# Nanobody variants against a Mor transcription activator domain-containing protein

The nanobody covered the C-terminal part of a Mor transcription activator domain-containing protein from Bacillota, a surface formed by helices, a connecting loop and the tail of the chain. All effects on binding described here came from a computed interface score, and neither they nor the structures were measured.

Target sequence: MKYINAEAVFPKRLLDELQQYVQGDWIYIPAMKGARKAWGERSGSREALRLRNEEIRLAYTRGRSIEQLSSQFGLAYDTVKKIIYSKS

Starting nanobody: EVQLVESGGGLVQAGGSLRLSCAASGFTGPPAVATWYRQAPGKEREWVAAILIAGFTTYADSVKGRFTISRDNSKNTVYLQMNSLKPEDTAVYYCNVRVPTDSGREIDYWGQGTQVTVSS

The predicted pose of the binder on its target:
Amino acid sequence: MKYINAEAVFPKRLLDELQQYVQGDWIYIPAMKGARKAWGERSGSREALRLRNEEIRLAYTRGRSIEQLSSQFGLAYDTVKKIIYSKS
Amino acid sequence: EVQLVESGGGLVQAGGSLRLSCAASGFTGPPAVATWYRQAPGKEREWVAAILIAGFTTYADSVKGRFTISRDNSKNTVYLQMNSLKPEDTAVYYCNVRVPTDSGREIDYWGQGTQVTVSS
């Protein structure tokens, strides 16, 4: 499990509501029911990755930097660079 | 020294065609993306079309279906084939090339522009 800062993920409104129940502590957010079992059923897991990569390429052609895309998509800088330079 | 030289502009009647070229020299490797922009007098520079090194292309809605961007990596040249030209396509067309660096910054290079004039 990796550490995820709630302020980096949730809008302030939702974070304010969460703090009514838990604050200053660690919380586990379970995967949605069926998500792990269903990702093999997501026909197009490769399709979803291809669409993500095309979205990255489109945004880059429109002026987004590799650094901005790395932050936006939660990908390493070199991963974004590979997507920009690869044929597919 | 890095240079971008646009060519192929000129005067053409509406409905006509032109092919612009952007010849790049002085790069140690092929640029990640090449982009055409245009700017009409008194207007802001407008993004027109882009091509990634691997061939992915994108177009502004105003030119989609009429313009085609392509590249020849062996000549380090990017082309813009412009068909079915309209008077609103009249502008100076600029080639832009973006190169990522080892420091993680990206460098943009610009050509001097080539005039396209479409008469009605």
């Amino acid at each position: 499990m990796k550490y995820i800062n709630a302020e980096a993920v949730f809008p302030k409104r939702l974070l304010d509501e969460l703090q009514q129940y838990v604050q200053g502590d660690w919380i586990y957010i379970p995967a949605m029911k069926g998500a792990r079992k269903a990702w093999g059923e997501r026909s197009g897991s490769r399709e979803a990755l291809r669409l993500r990569n095309e979205e990255i390429r489109l945004a880059y052609t429109r002026g987004r930097s590799i650094e901005q895309l790395s932050s936006q998509f939660g990908l390493a800088y070199d991963t974004v660079k590979k997507i920009i330079y690869s044929k597919s | 020294e890095v240079q971008l030289v646009e060519s192929g502009g000129g005067l053409v009647q509406a409905g006509g065609s032109l092919r612009l070229s952007c010849a790049a020299s002085g790069f140690t490797g092929p640029p990640a993306v090449a982009t055409w922009y245009r700017q009409a007098p008194g207007k802001e520079r407008e993004w027109v079309a882009a091509i990634l090194i691997a061939g992915f292309t994108t177009y502004a809605d105003s030119v989609k279906g009429r313009f085609t961007i392509s590249r020849d990596n062996s000549k380090n040249t990017v082309y813009l084939q412009m068909n079915s030209l309209k008077p609103e396509d009249t502008a100076v067309y600029y080639c832009n090339v973006r190169v990522p660096t080892d420091s993680g910054r990206e460098i943009d290079y610009w050509g001097q522009g080539t005039q396209v004039t479409v008469s009605s």

Residues were numbered sequentially along each chain, not by an antibody scheme. Each mutant was compared with the template, the best design up to that point.

## 1. Positions 58 and 106

Binder threonine 58 was changed to histidine and glutamate 106 to tyrosine. Thr58, in CDR2, had touched target Leu58 and hydrogen-bonded to Thr61; Glu106, in CDR3, had lain against target Tyr60 and Ser65 and bonded to the Ile66 backbone. Predicted affinity was lower. No reliable pose emerged, though either swap may have cost a hydrogen bond.

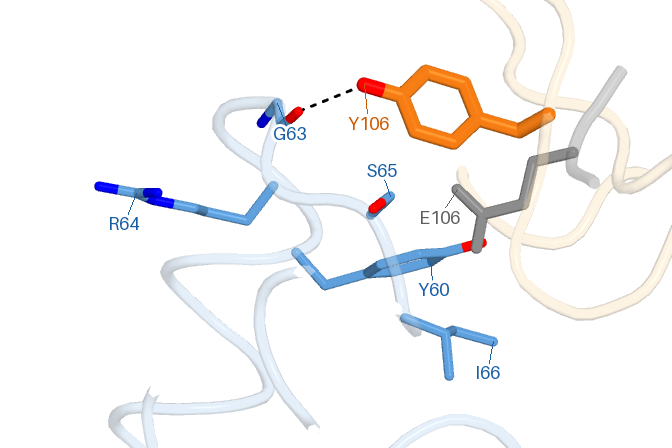
Glutamate 106 (gray) to tyrosine (orange), with target Tyr60, Ser65 and Ile66 in blue. These views use one predicted model apiece and draw its polar contacts as dashes; only those that persist from model to model count as bonds in the text.

## 2. Positions 59 and 98

This mutant combined tyrosine 59 to phenylalanine with arginine 98 to isoleucine. The Tyr59 backbone (CDR2) had hydrogen-bonded to target Arg62, and Arg98 (CDR3) to the backbone of target Tyr60 and Arg64. Computed binding went down. The pose was uncertain, but isoleucine's inability to donate side-chain hydrogen bonds offered one explanation.

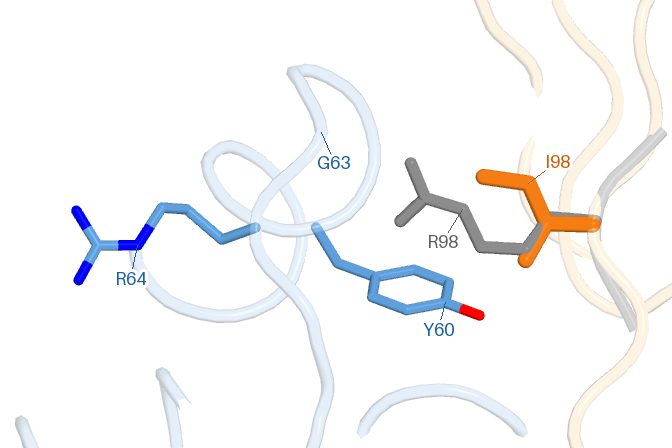
Arginine 98 to isoleucine, overlaid on the template pose, with target Tyr60, Gly63 and Arg64.

## 3. Position 52

Leucine 52, a CDR2 residue nestled among target Arg57, Tyr60, Thr61 and Ile84, was changed to tyrosine. The swap was predicted to impair binding. The mutant could not be placed reliably; its hydroxyl-bearing ring may have suited this largely nonpolar contact poorly.

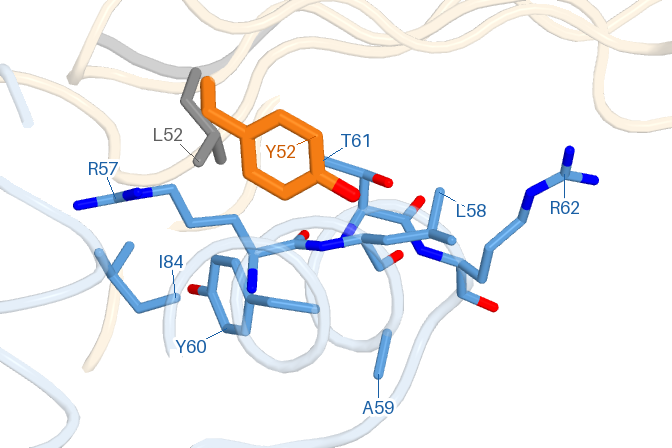
Leucine 52 to tyrosine, overlaid on the template pose, with target Arg57, Tyr60, Thr61 and Ile84.

## 4. Positions 58 and 106

Threonine 58 to leucine and glutamate 106 to valine replaced the hydrogen-bond partners of target Thr61 and Ile66, respectively. The mutant was inferior by the score. Its contacts were unresolved, but neither aliphatic side chain could form those bonds, a plausible cause.

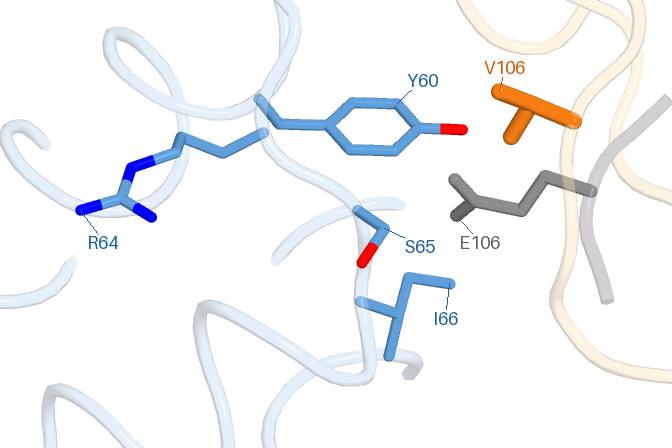
Glutamate 106 to valine, beside target Tyr60, Ser65 and Ile66.

## 5. Positions 32 and 98

Alanine 32 to phenylalanine accompanied arginine 98 to aspartate. Ala32, in CDR1, had rested against target Tyr60 and Tyr85, while Arg98 had touched target Tyr60 and Gly63. The pair was expected to reduce affinity. Without a dependable pose, crowding by phenylalanine and repulsion between aspartate and backbone carbonyls both remained possible.

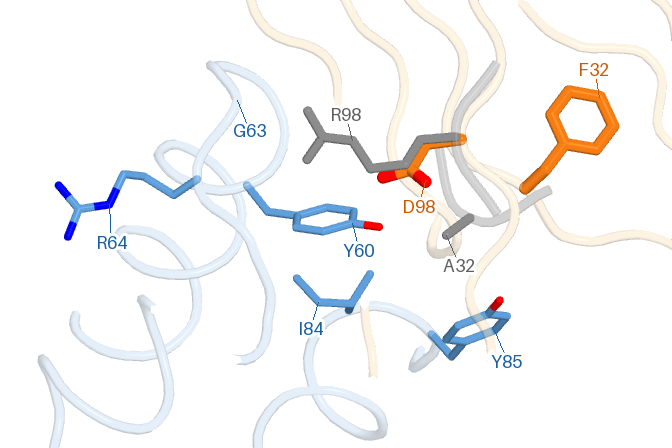
Arginine 98 to aspartate and alanine 32 to phenylalanine, overlaid on the template pose, with target Tyr60, Arg64 and Tyr85.

## 6. Position 54

Alanine 54 in CDR2, which had touched target Ser86 and Lys87, was changed to glycine. Predicted affinity was higher, and this mutant became the template. Gly54 formed a backbone-to-backbone hydrogen bond with target Ser88, which the binder's Phe56 backbone also engaged. Binder Thr58 touched target Thr61 but no longer bonded to it. Removing the methyl group probably let the target's tail settle against the loop.

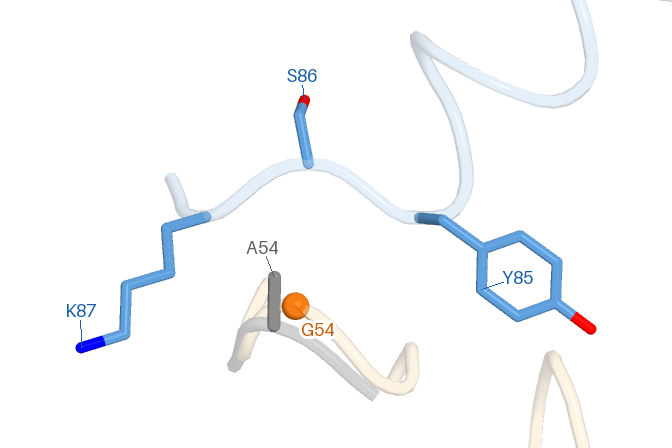
Alanine 54 to glycine, beside target Tyr85, Ser86 and Lys87.

## 7. Positions 59 and 101

The swaps were tyrosine 59 to isoleucine and, in CDR3, threonine 101 to valine. In this template, the old residues had only grazed target Arg62 and Tyr77, respectively. Computed binding went up, and both swaps were carried forward. Ile59 made no consistent contact and Val101 stayed marginal, while binder Thr58 regained its bond to target Thr61. Direct contacts did not explain the gain.

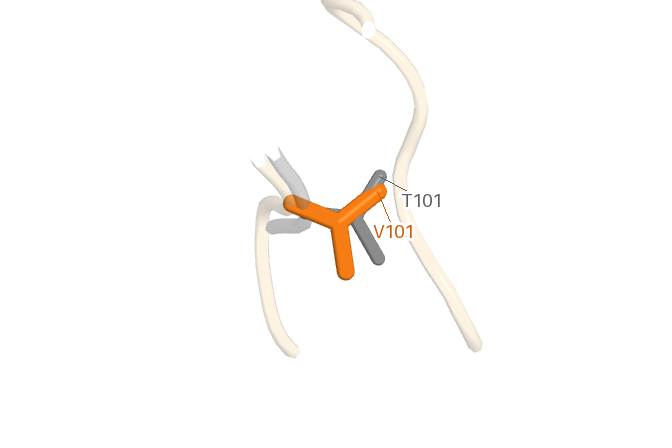
Threonine 101 to valine, with no target residue near enough to be drawn.

## 8. Positions 55 and 106

Glycine 55 to serine was paired with glutamate 106 to aspartate. Gly55, in CDR2, had brushed target Ser88; Glu106 had contacted target Tyr60, Ser65 and Ile66. The pair was predicted to impair binding. Ser55 remained peripheral, whereas Asp106 scarcely reached its neighbors and lacked the Ile66 backbone bond. The shorter acid suggested that reach mattered even with charge preserved.

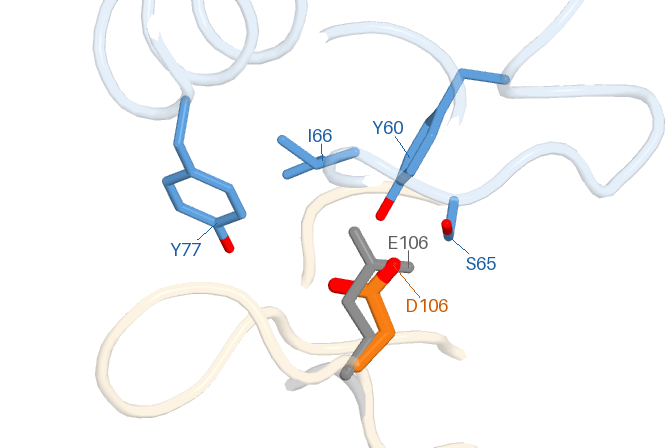
Glutamate 106 to aspartate, with target Tyr60, Ser65, Ile66 and Tyr77.

## 9. Position 52

Leucine 52 to lysine altered the side chain seated among target Arg57, Tyr60, Thr61 and Ile84. Predicted affinity was much lower. No trustworthy pose was found, but burying a positive charge beside target Arg57 was probably costly.

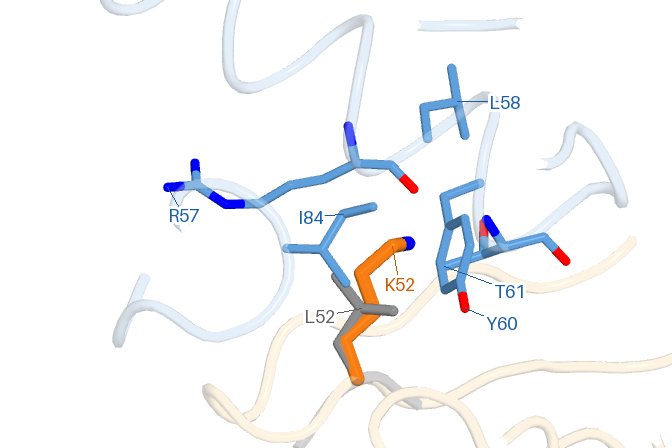
Leucine 52 to lysine, overlaid on the template pose, with target Arg57, Tyr60, Thr61 and Ile84.

## 10. Positions 55 and 106

Glycine 55, at the fringe of target Ser88, was changed to asparagine, and glutamate 106, bonded to the target's Ile66 backbone, to arginine. Computed binding went down sharply. The geometry was uncertain. Arginine's side chain could not accept a backbone amide's hydrogen bond, a likely penalty, although Asn55 may have contributed.

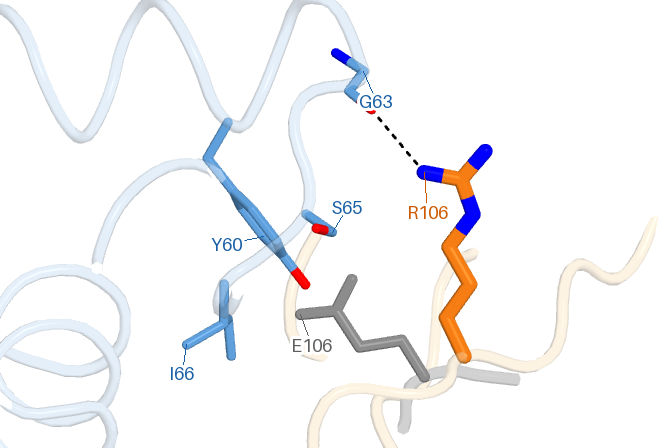
Glutamate 106 to arginine, near target Tyr60, Ser65 and Ile66.

## 11. Position 54

Glycine 54, whose backbone had bonded to target Ser88, was returned to alanine. The reversal was expected to reduce affinity. Ala54 again leaned on target Ser86 and Lys87, and neither it nor binder Phe56 bonded to Ser88, supporting the idea that the methyl group hindered backbone pairing.

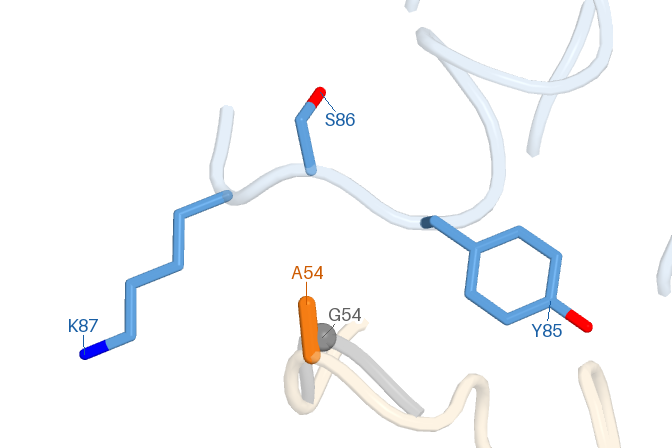
Glycine 54 to alanine, beside target Tyr85, Ser86 and Lys87.

## 12. Positions 98 and 104

In CDR3, arginine 98 was changed to methionine and glycine 104 to glutamate. Arg98 had bonded to the backbone of target Tyr60 and Arg64; Gly104 had skimmed target Glu67 and Tyr77. By the score, the mutant was far inferior. It gave no credible pose. Loss of arginine's hydrogen bonds, a new acid near Glu67, or both could have been responsible.

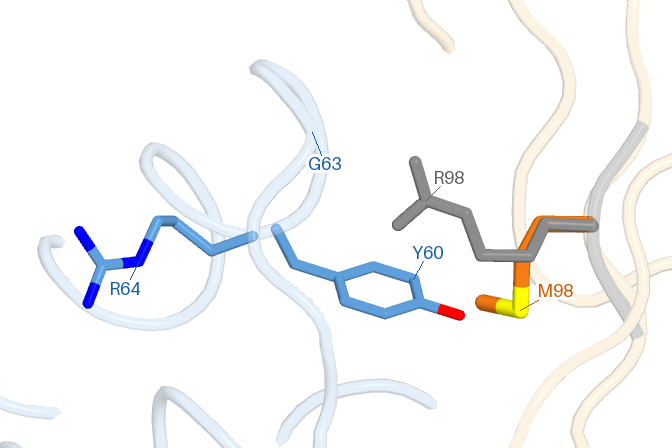
Arginine 98 to methionine, overlaid on the template pose, with target Tyr60, Gly63 and Arg64.

## 13. Positions 54 and 100

Glycine 54 to asparagine came with proline 100 to leucine. Gly54 had paired with target Ser88, and Pro100, in CDR3, had touched target Ile66 and Tyr85. Predicted affinity was lower. Asn54 bonded to the target backbone at Ile83, Ile84 and Ser86, Leu100 additionally reached target Lys81, and binder Gly104 bonded to target Tyr77. These gains apparently did not offset losing the Ser88 bonds and some packing by binder Leu52 and Thr58.

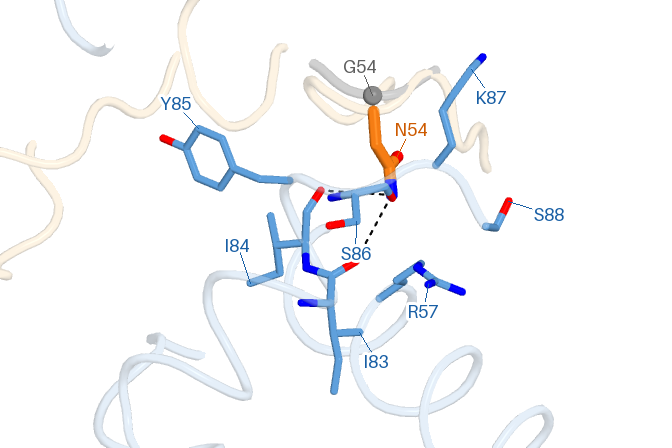
Glycine 54 to asparagine, with the template overlaid on the new pose, near target Ile83 through Ser88.

## 14. Position 33

Valine 33 in CDR1, which had pressed against target Tyr60 and Thr61, was changed to phenylalanine. This was predicted to impair binding severely. The complex could not be modelled reliably; the ring was probably too large for the space against the helix.

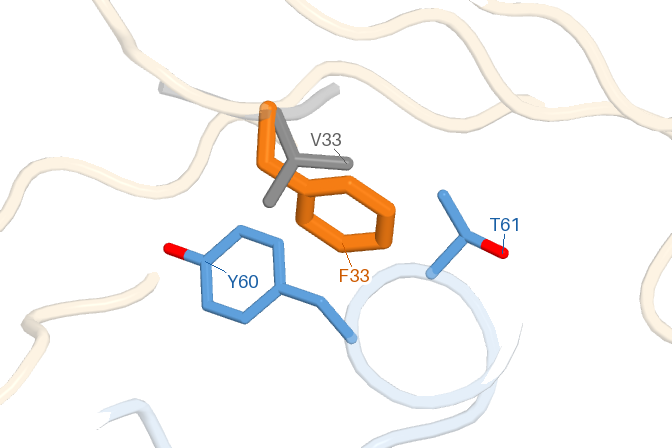
Valine 33 to phenylalanine, beside target Tyr60 and Thr61.

## 15. Positions 32 and 54

Alanine 32, next to target Tyr60 and Tyr85, was changed to proline, and glycine 54, the partner of target Ser88, to alanine. Computed binding went down. Pro32 kept only the Tyr85 contact, and the Ser88 bonds disappeared. Binder Arg98 also lost its bond to target Arg64, and binder Pro100 its contact with Tyr85. Ala54 alone had been unfavorable, so proline's share was unclear.

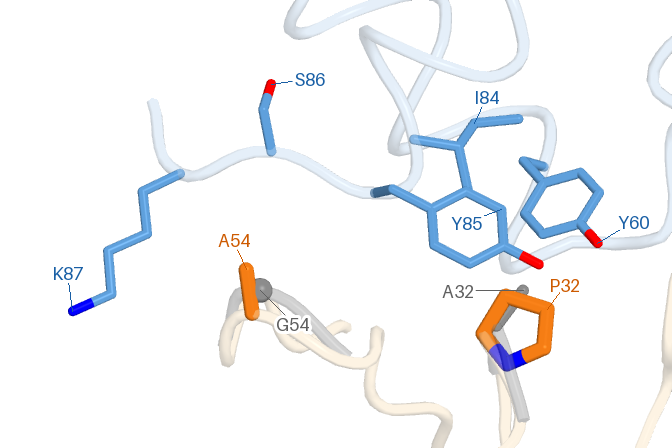
Glycine 54 to alanine and alanine 32 to proline, with target Tyr60, Tyr85, Ser86 and Lys87.

## 16. Positions 53 and 54

Isoleucine 53 to leucine and glycine 54 to asparagine changed CDR2 neighbors that had contacted target Tyr85 and Ser88, respectively. The swaps were expected to reduce affinity greatly. Leu53 still met Tyr85, and Asn54 bonded to the target's Ser86 backbone, but the Ser88 bonds were gone. That loss probably contributed, though it did not explain the size of the drop.

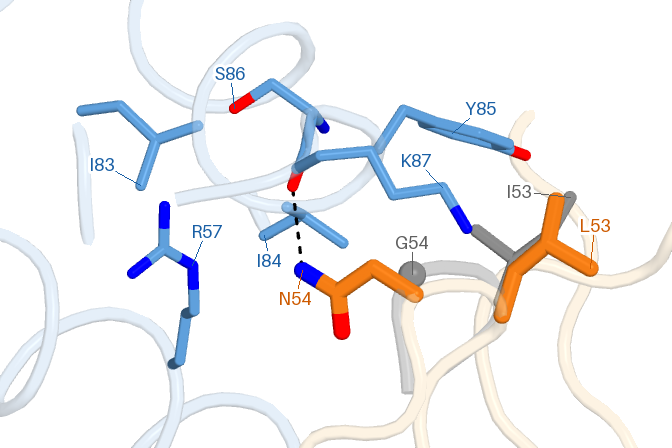
Glycine 54 to asparagine and isoleucine 53 to leucine, near target Tyr85, Ser86 and Lys87.

## 17. Positions 52 and 56

Leucine 52 was changed to phenylalanine and phenylalanine 56 to isoleucine. Leu52 had touched target Arg57, Tyr60, Thr61 and Ile84, while Phe56 had covered target Glu54, Arg57, Leu58 and Thr61. Predicted affinity was essentially unchanged, and the template was retained. Phe52 lost Tyr60, and Ile56 lay against target Arg57, Lys87 and Ser88. Binder Thr58 lost its bond to target Thr61, which formed new bonds with framework Tyr37 and Trp47, suggesting a compensating rearrangement.

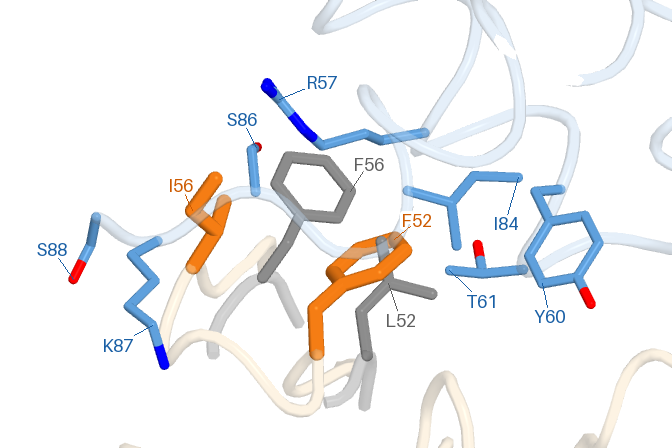
Phenylalanine 56 to isoleucine and leucine 52 to phenylalanine, with target Arg57, Thr61, Ile84 and Ser88.

## 18. Positions 58 and 100

Threonine 58 to asparagine was combined with proline 100 to valine. Thr58 had touched target Leu58 and bonded to Thr61; Pro100 had rested on target Ile66 and Tyr85. The mutant was superior by the score and became the template. Asn58 preserved threonine's contacts, Val100 kept only Ile66, and the binder's Gly104 backbone bonded to target Tyr77. Replacing proline may have let CDR3 adjust, but that bond also appeared in mutant 13, and neither swap was tested alone.

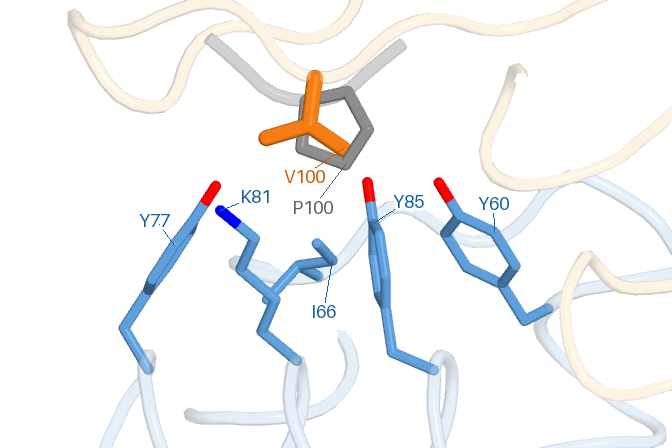
Proline 100 to valine, with target Ile66, Tyr77 and Tyr85.

## The best design and the target's preferences

Mutant 18 ranked highest, with predicted affinity far above that of the start. It carried alanine 54 to glycine, threonine 58 to asparagine, tyrosine 59 to isoleucine, proline 100 to valine and threonine 101 to valine.

Final nanobody: EVQLVESGGGLVQAGGSLRLSCAASGFTGPPAVATWYRQAPGKEREWVAAILIGGFTNIADSVKGRFTISRDNSKNTVYLQMNSLKPEDTAVYYCNVRVVVDSGREIDYWGQGTQVTVSS

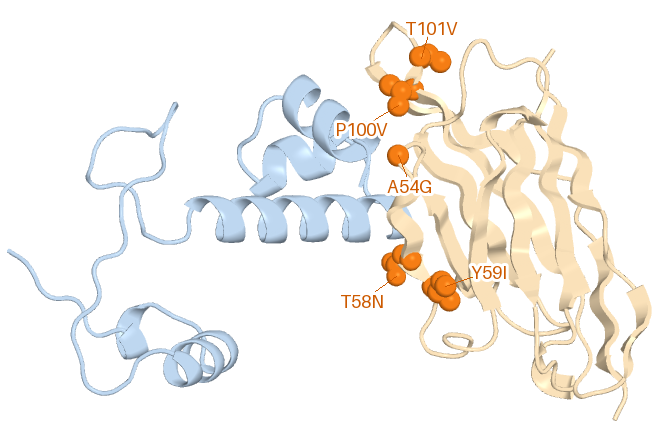
The final complex, with the target pale blue, the binder pale orange and side chains differing from the start as orange spheres.

In this confidently modelled interface, binder Ala32, Val33, Trp47, Ala50, Leu52, Phe56 and Asn58 covered the target helix bearing Tyr60 and Thr61. Binder Arg98 and Glu106 held the adjoining backbone from Gly63 to Ile66, while binder Ile53 and Gly54 met the target's C-terminal end.

On the binder, the predictions favored glycine at 54 for backbone pairing with the tail, compact side chains at 32 and 33, and a nonpolar one at 52. On the evidence of paired swaps only, they also favored arginine at 98 as a hydrogen-bond donor, glutamate at 106 as an acceptor with sufficient reach, a small polar residue at 58 and valine at 100. They argued against tyrosine or lysine at 52, a bulky ring at 33, a side chain at 54, and swaps that gave up the hydrogen bonds of Arg98 or Glu106.